# Shaping a minibinder for a peptidase A2 domain

The target is a peptidase A2 domain-containing protein from Candidatus Andersenbacteria, and the sequence used may be just one domain of it. Its binding site consists mostly of strands and nearby loops, with nonpolar and aromatic side chains lying among polar ones.

Target sequence: MVKGELEDNRPYITIPIRWGGRVQDIPALIDTGFDGDVRVSHEEAKYLNLITEHVQVLEFADGSAKDVPGSIGYSEFNGVVNLVNITILDGGATIGMGFLKKFNAILTINLKQKSVTIS

Starting binder, a 63-residue miniprotein: MRVRIRFDDGSVISADSLQILFDVWDDLSQADFYKFVDFLDEKFANGEPNIIDVGNVTIEFED

This is the structural model for those sequences.
């Protein structure tokens, strides 16, 4: 079980993203509206020396879409390590439904107790 | 970067994309996965090694 936190009623969790012997612990918004695994900024991608090999289409809430760089890395969660798809777009780090699925996670947000947990 | 993956049955897949690694991920045990992660760390930090035997596959990186 990993504990997150609520900031302005938005759920955050810190996750490690690793590549090429570099690691960065990234506070990430948990966004169930994001179908991918992980989104990081260009600055975070540069630090991790991510290899950008392909383009992903990212759809925004206003219905528009944008081609953005994609990469891979790995993350560790609940004692399990997996490859993750990384979308590179500025605006704050995010984990999505793909991340939760890869780690077989149960997300619990309790606004009464002001808690966020992933197990 | 070109990645080639050879399976026990002699079949080979290859691509110019690291995305091909997702094709073998679910077949690895957790122990094999840690071995593969250690390999990836060395490869992409130092430029080598370029070939690993892990689980039932051989994975080779080129360029």
């Amino acid at each position: 079980m990993v504990k997150g936190e609520l900031e302005d009623n938005r759920p955050y969790i810190t996750i490690p993203i690793r590549w090429g012997g570099r690691v960065q612990d990234i506070p990430a918004l948990i966004d169930t509206g994001f179908d991918g695994d992980v989104r990081v900024s260009h600055e975070e991608a540069k630090y991790l020396n991510l290899i950008t090999e392909h383009v992903q289409v990212l759809e925004f809430a206003d219905g528009s879409a944008k081609d953005v760089p994609g990469s891979i890395g790995y993350s560790e969660f609940n004692g399990v390590v997996n490859l993750v798809n990384i979308t590179i777009l500025d605006g704050g780090a995010t984990i999505g439904m793909g991340f939760l699925k890869k780690f077989n996670a149960i997300l619990t947000i309790n606004l009464k107790q002001k808690s966020v947990t992933i197990s | 970067m070109r990645v080639r993956i050879r399976f026990d049955d002699g079949s080979v897949i290859s691509a110019d994309s690291l995305q091909i690694l997702f094709d073998v991920w679910d077949d690895l045990s957790q122990a094999d996965f840690y071995k593969f992660v250690d390999f990836l760390d060395e490869k992409f930090a130092n430029g080598e090694p370029n070939i690993i035997d892990v689980g039932n596959v051989t994975i080779e990186f080129e360029d």

All structures and binding outcomes here are computed estimates, and none has been measured.

At the start, the binder's first helix lies against target residues that include I72 and the stretch from V81 to N85. Its second helix faces target G21, Y74 and V81, and both helices reach target W19 and I51. Each trial alters the working design, meaning the best binder so far, and is compared with it.

## 1. What does L28F do in a binder loop?

Prediction: Predicted affinity increases, and L28F enters the working design. Neither leucine nor phenylalanine keeps steady contact with the target here. Nearby, binder Q30 gains a hydrogen bond to the backbone of target V81. The larger ring may help position the start of the second helix, but that is an inference.

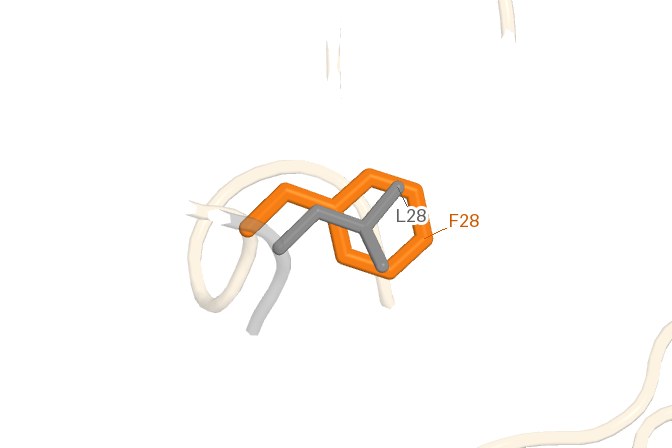
Binder change L28F, with no target residue near enough to draw; close-ups show the old side chain in gray, the new one in orange and target residues in blue. Throughout, dashed lines are the polar contacts of just the one model drawn; a bond that most other predictions lack is treated as absent in the text.

## 2. How does F22A in the first helix affect binding?

Prediction: Predicted affinity decreases, so F22 stays. Its ring rests against target I72, L83, V84 and N85, whereas alanine only grazes I72, L83, N85 and K102. Binder Q19 also trades its hydrogen bond to target N85 for simple packing. A methyl group probably leaves too much of this largely nonpolar patch uncovered.

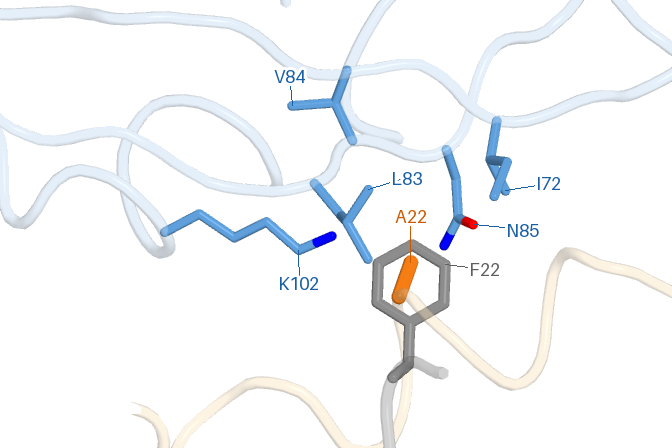
Binder change F22A beside target I72, L83, V84, N85 and K102.

## 3. What follows from D41E in the second helix?

Prediction: Predicted affinity decreases sharply, and D41 is retained. Aspartate sits against target G21 and forms hydrogen bonds with its backbone and with target Y74. The glutamate variant cannot be placed on the target with confidence, so its contacts are unknown. The charge is the same, which suggests that the extra methylene is a poor fit so close to the target's backbone.

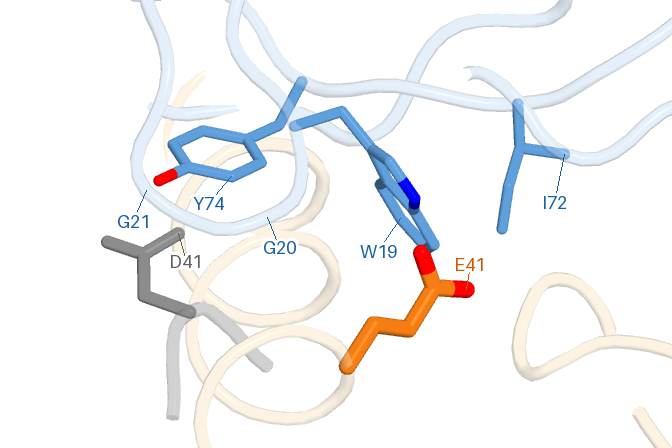
Binder change D41E, laid onto the earlier design's pose, with target W19, G20, G21, I72 and Y74.

## 4. How does the second helix respond to L40Q?

Prediction: The change decreases predicted affinity and is dropped. In the working design, leucine only brushes target W19 and G20. Glutamine lies against target W19 and Y74 and hydrogen-bonds to Y74, so the contacts alone do not explain the decline. Perhaps taking a polar amide out of water costs more than the new bond repays.

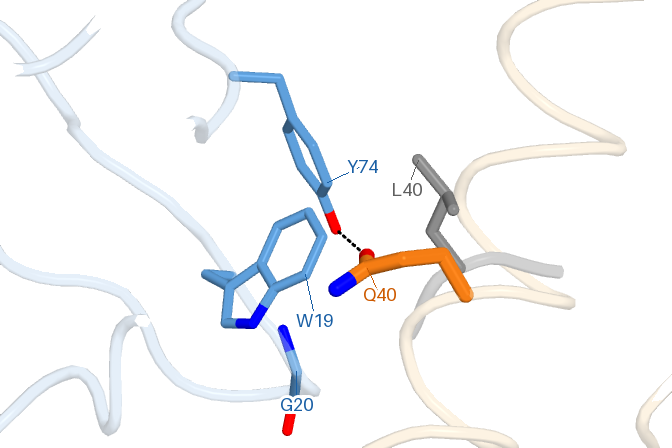
Binder change L40Q near target W19, G20 and Y74.

## 5. What happens with F44R, farther along that helix?

Prediction: Predicted affinity decreases, and the working design keeps F44. Phenylalanine nestles against target W19 and I51, while arginine finds no lasting partner. Binder M1 picks up contact with target I51, but binder Y34 loses a hydrogen bond to target E76. A flexible, charged side chain seems a poor substitute for a ring on this hydrophobic surface.

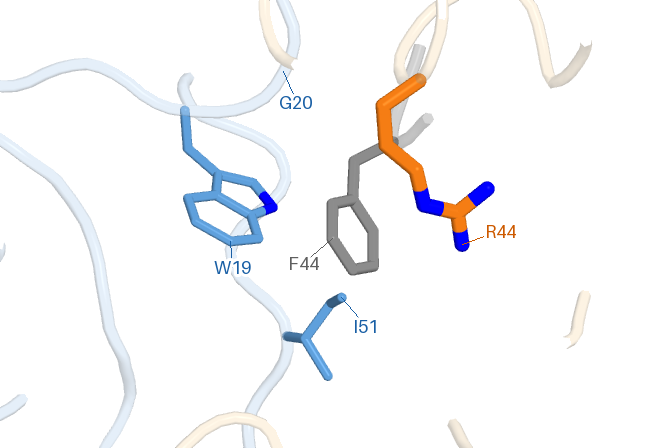
Binder change F44R with target W19, G20 and I51.

## 6. What does F44S do at the same position?

Prediction: F44S decreases predicted affinity and is set aside. Serine touches target G20 in place of W19 and I51, and binder D41 loses its hydrogen bond to target Y74. Serine and arginine differ greatly in size, yet both give up the same nonpolar packing, which is the likely shared cause.

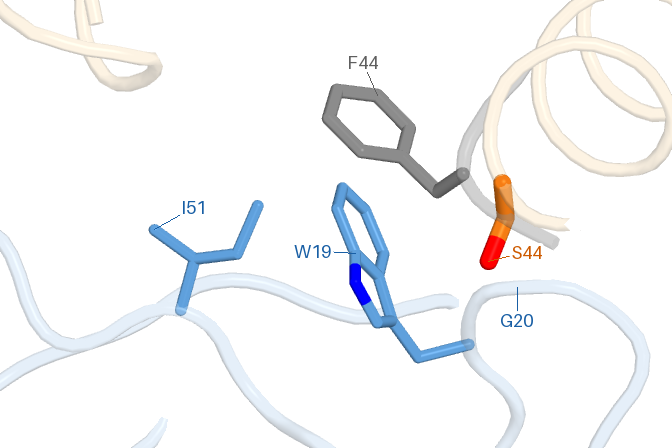
Binder change F44S with target W19, G20 and I51.

## 7. Does V37L in the second helix make a difference?

Prediction: Predicted affinity is about the same, so V37 remains. Valine contacts target Y74, and the longer leucine reaches target V81 as well, while binder Q30 slips away from target V80. There appears to be room for a larger side chain, but no net reward.

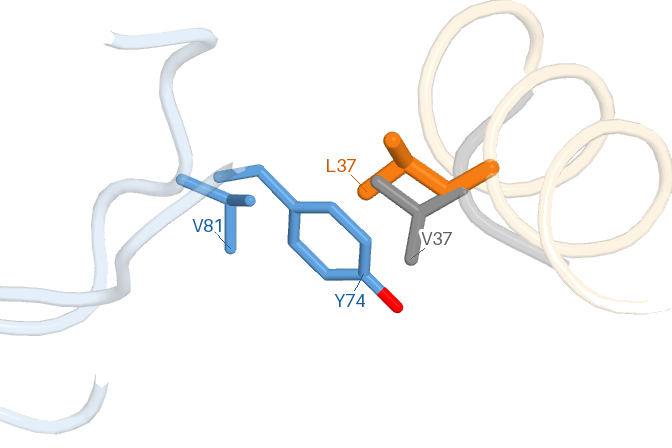
Binder change V37L beside target Y74 and V81.

## 8. How does L18S in the first helix fare?

Prediction: Predicted affinity decreases, and L18 stays. Leucine fits among target W19, I51, E53 and I72, with its backbone hydrogen-bonded to E53. Serine keeps that bond and the I72 contact and adds a side-chain hydrogen bond to E53, but it leaves W19 and I51. Binder Q30 also loses its hold on target V80 and V81. The new polar bond apparently cannot replace the hydrophobic packing.

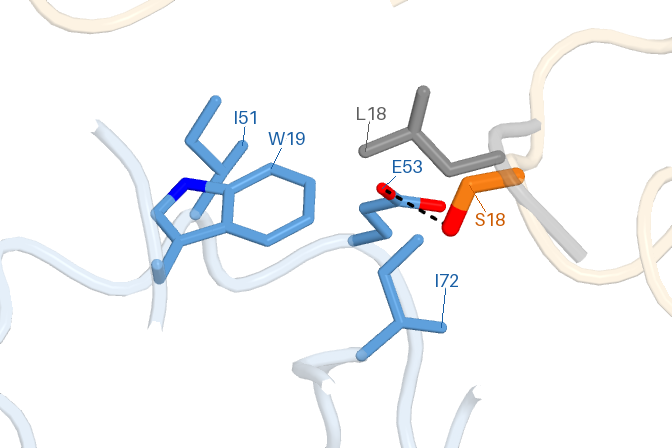
Binder change L18S among target W19, I51, E53 and I72.

## 9. What comes of F33K early in the second helix?

Prediction: Predicted affinity increases, and F33K joins L28F in the working design. Phenylalanine leans on target V81, whereas lysine only skims V81 and N82. Binder W25 gains packing against target V81, although binder Q30 loses its hydrogen bond to that residue's backbone. One reading is that tryptophan takes over the nonpolar contact while lysine suits a spot open to water.

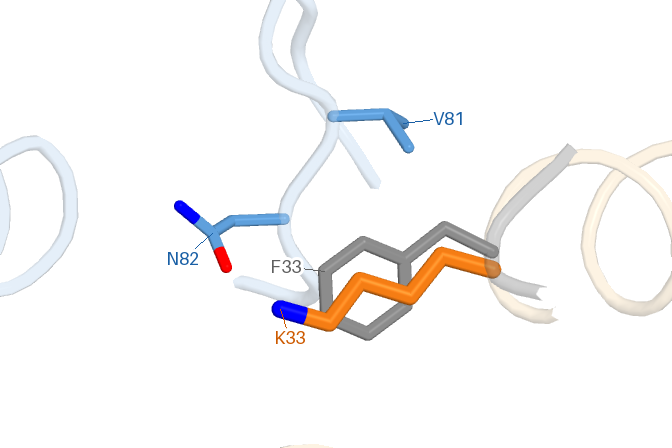
Binder change F33K near target V81 and N82.

## 10. What does F44S do with K33 in place?

Prediction: Predicted affinity decreases here too, so F44 is kept. Serine now touches target G20 and hydrogen-bonds to its backbone, but the ring's contacts with target W19 and I51 are gone. Binder L40 shifts from target Y74 to W19. Even with a hydrogen bond, serine seems unable to make up for the lost nonpolar cover.

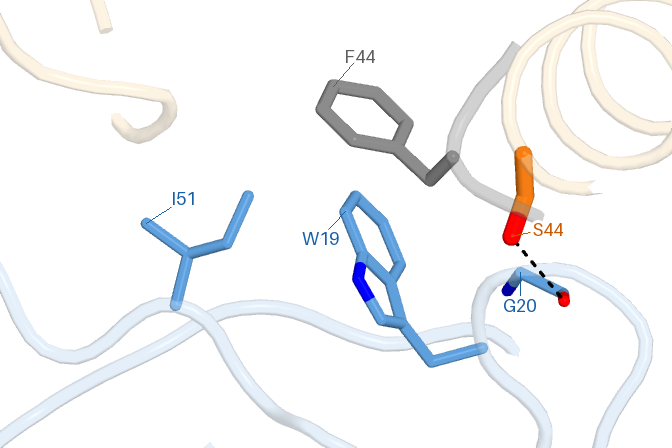
Binder change F44S with target W19, G20 and I51.

## 11. How do V3I and E42R act together?

Prediction: Together they increase predicted affinity, and both are carried forward. Position 3 lies in the binder's first strand and position 42 in its second helix, and neither has a steady target contact before or after. Binder V37 gains contact with target V81. Meanwhile, binder D41 loses its salt bridge to target R18, binder L40 leaves target Y74, and binder M1 loses a backbone hydrogen bond to target E53.

These shifts do not explain the gain. Internal packing or overall charge could matter, but neither change can be credited separately.

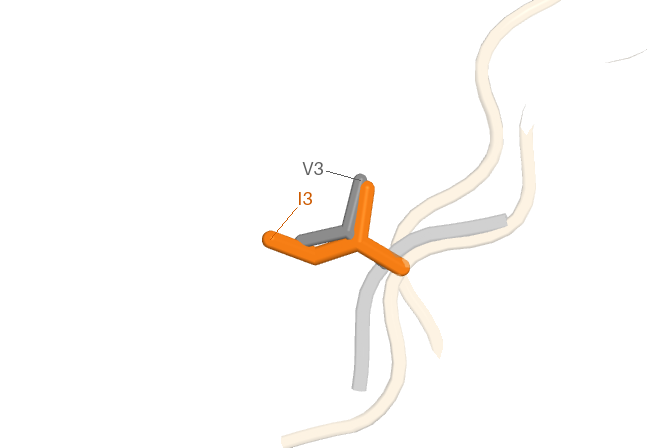
Binder change V3I, with no target residue near enough to draw.

## 12. What is the effect of Q19K in the first helix?

Prediction: Predicted affinity holds roughly steady, and Q19 is retained. Glutamine rests on target H54 and hydrogen-bonds to target N85, while lysine makes only glancing contact with target E53, V55 and N85. The glutamine's contacts may contribute little, or a positive charge near acidic E53 may offset their loss.

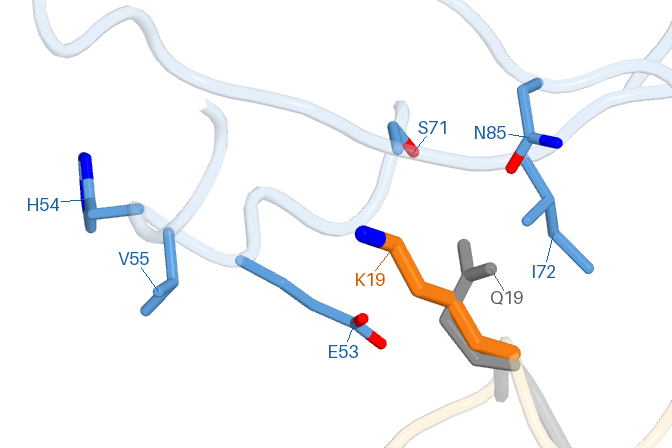
Binder change Q19K near target E53, H54, V55 and N85.

## 13. Does E60I in the binder's fourth strand matter?

Prediction: Predicted affinity is essentially unchanged, so E60 stays. Neither side chain is in sustained contact with the target. Isoleucine generally suits strands, but any such benefit does not show in the modelled binding.

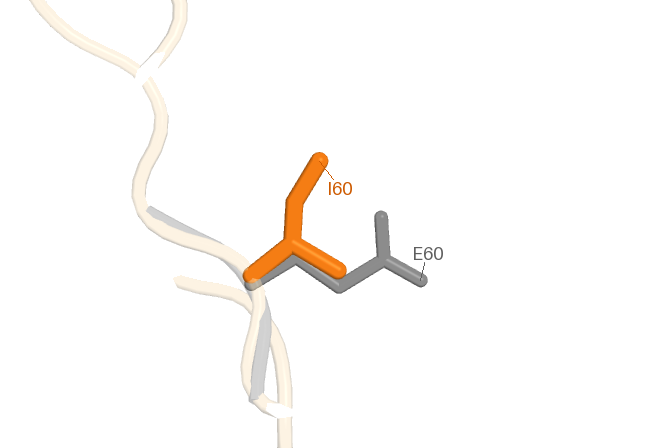
Binder change E60I, with no target residue near enough to draw.

## 14. How does V37T play out in the second helix?

Prediction: V37T leaves predicted affinity about level and is not adopted. Valine now contacts both target Y74 and V81. Threonine, similar in shape but with a hydroxyl, keeps only Y74. Valine, leucine and threonine all reach that tyrosine, and the added V81 contact seems to matter little.

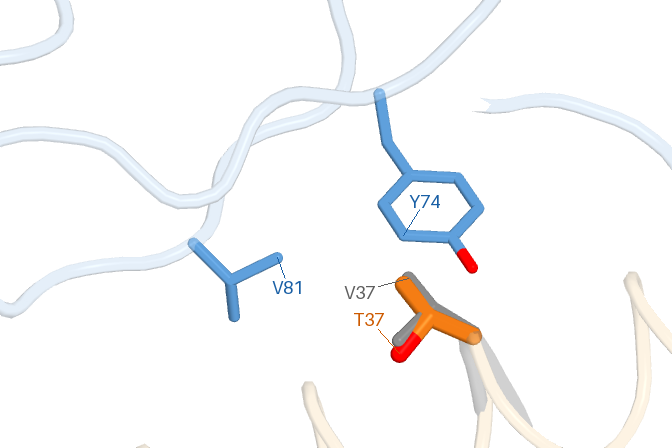
Binder change V37T beside target Y74 and V81.

## 15. What happens with L18H in the first helix?

Prediction: Predicted affinity decreases, and leucine remains. Histidine keeps the backbone hydrogen bond to target E53 and lies against target E53, S71 and I72. It adds hydrogen bonds to E53 and to the backbone of S71 and I72. Like serine, however, it loses target W19 and I51, which suggests that covering those nonpolar residues is worth more than the extra bonds.

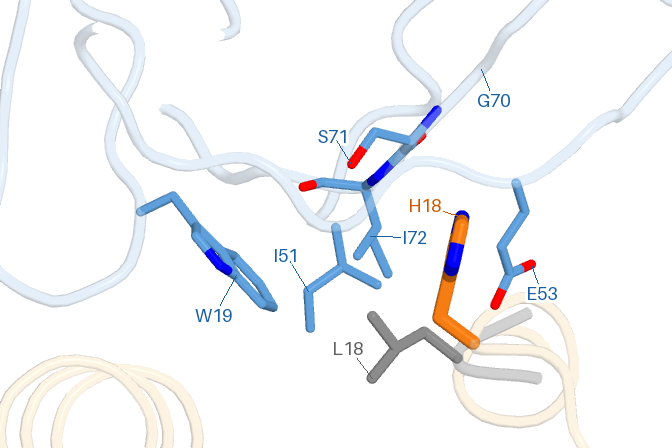
Binder change L18H among target W19, I51, E53, S71 and I72.

## 16. What do K33Q and Y34V do as a pair?

Prediction: Predicted affinity changes little, and neither change is kept. At position 33 of the second helix, lysine's light touch on target V81 and N82 becomes glutamine's light touch on V81. Next door, tyrosine hydrogen-bonds to target E76 and lies against E76 and V81, while valine just grazes V81. The tyrosine's contacts may be dispensable, though the paired changes could be masking each other.

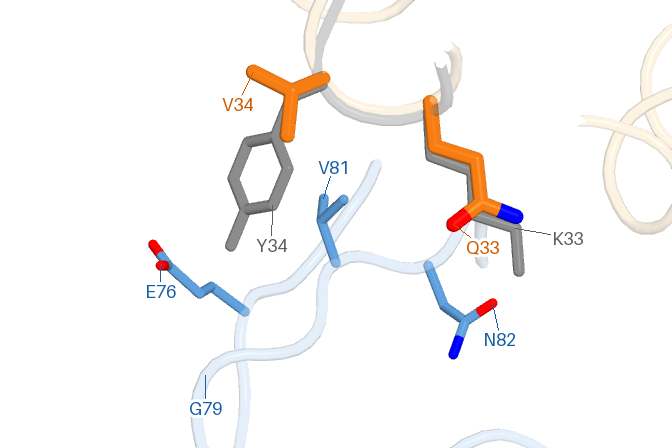
Binder changes K33Q and Y34V near target E76, G79, V81 and N82.

## 17. How does Q30N in the second helix affect binding?

Prediction: Predicted affinity stays much the same, so Q30 remains. Glutamine now only brushes target V80 and V81, and the shorter asparagine only V81. With so little contact either way, the length of this amide side chain seems unimportant.

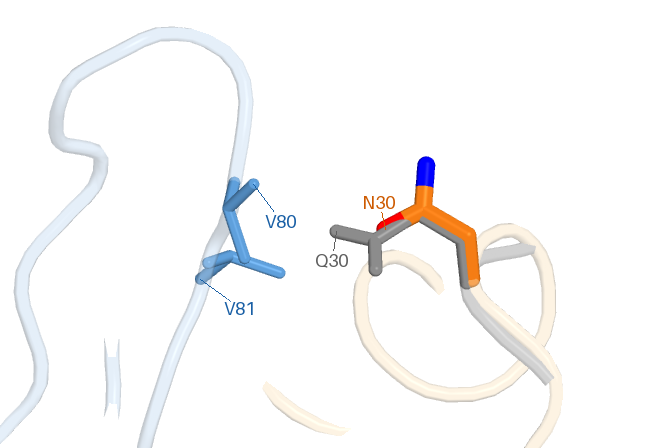
Binder change Q30N near target V80 and V81.

## Which design comes out best?

The best design carries V3I, L28F, F33K and E42R. Its predicted affinity is far higher than that of the starting binder, and its interface is modelled with confidence. None of the new side chains packs firmly against the target, so their benefit is probably indirect.

Final binder: MRIRIRFDDGSVISADSLQILFDVWDDFSQADKYKFVDFLDRKFANGEPNIIDVGNVTIEFED

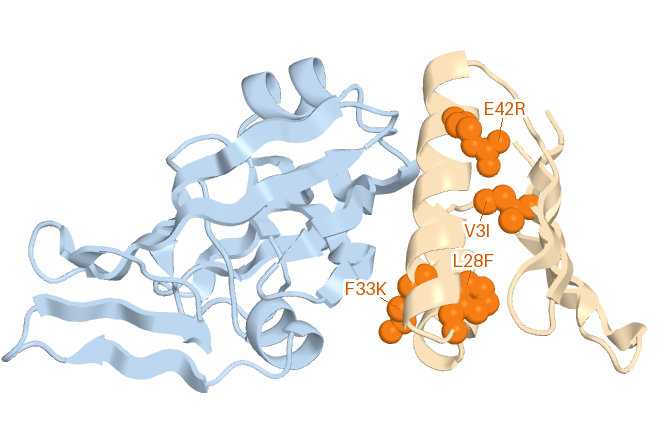
The whole final complex, with the target in pale blue, the binder in pale orange and side chains that differ from the start as orange spheres.

## What does this target want from a binder?

The predictions favor substantial nonpolar side chains at three binder positions. L18 and F44 cover target W19 and I51, while F22 covers target I72 and L83 to N85. Binder position 41 favors a short aspartate, which in the final model hydrogen-bonds to target Y74 and the backbone of G20 and G21. Binder S17 bonds to target E53 and binder W25 lies along target V81 to L83, though neither is tested by a change.

The edges allow more freedom. Binder position 37 accepts valine, leucine or threonine, positions 19 and 30 tolerate the polar alternatives tried, and position 33 favors lysine over phenylalanine.

The predictions argue against shrinking F22, lengthening D41, or putting polar side chains at binder positions 18, 40 and 44. At those last three positions, new hydrogen bonds come with lower predicted affinity, so preserving the nonpolar side chains is the better-supported choice.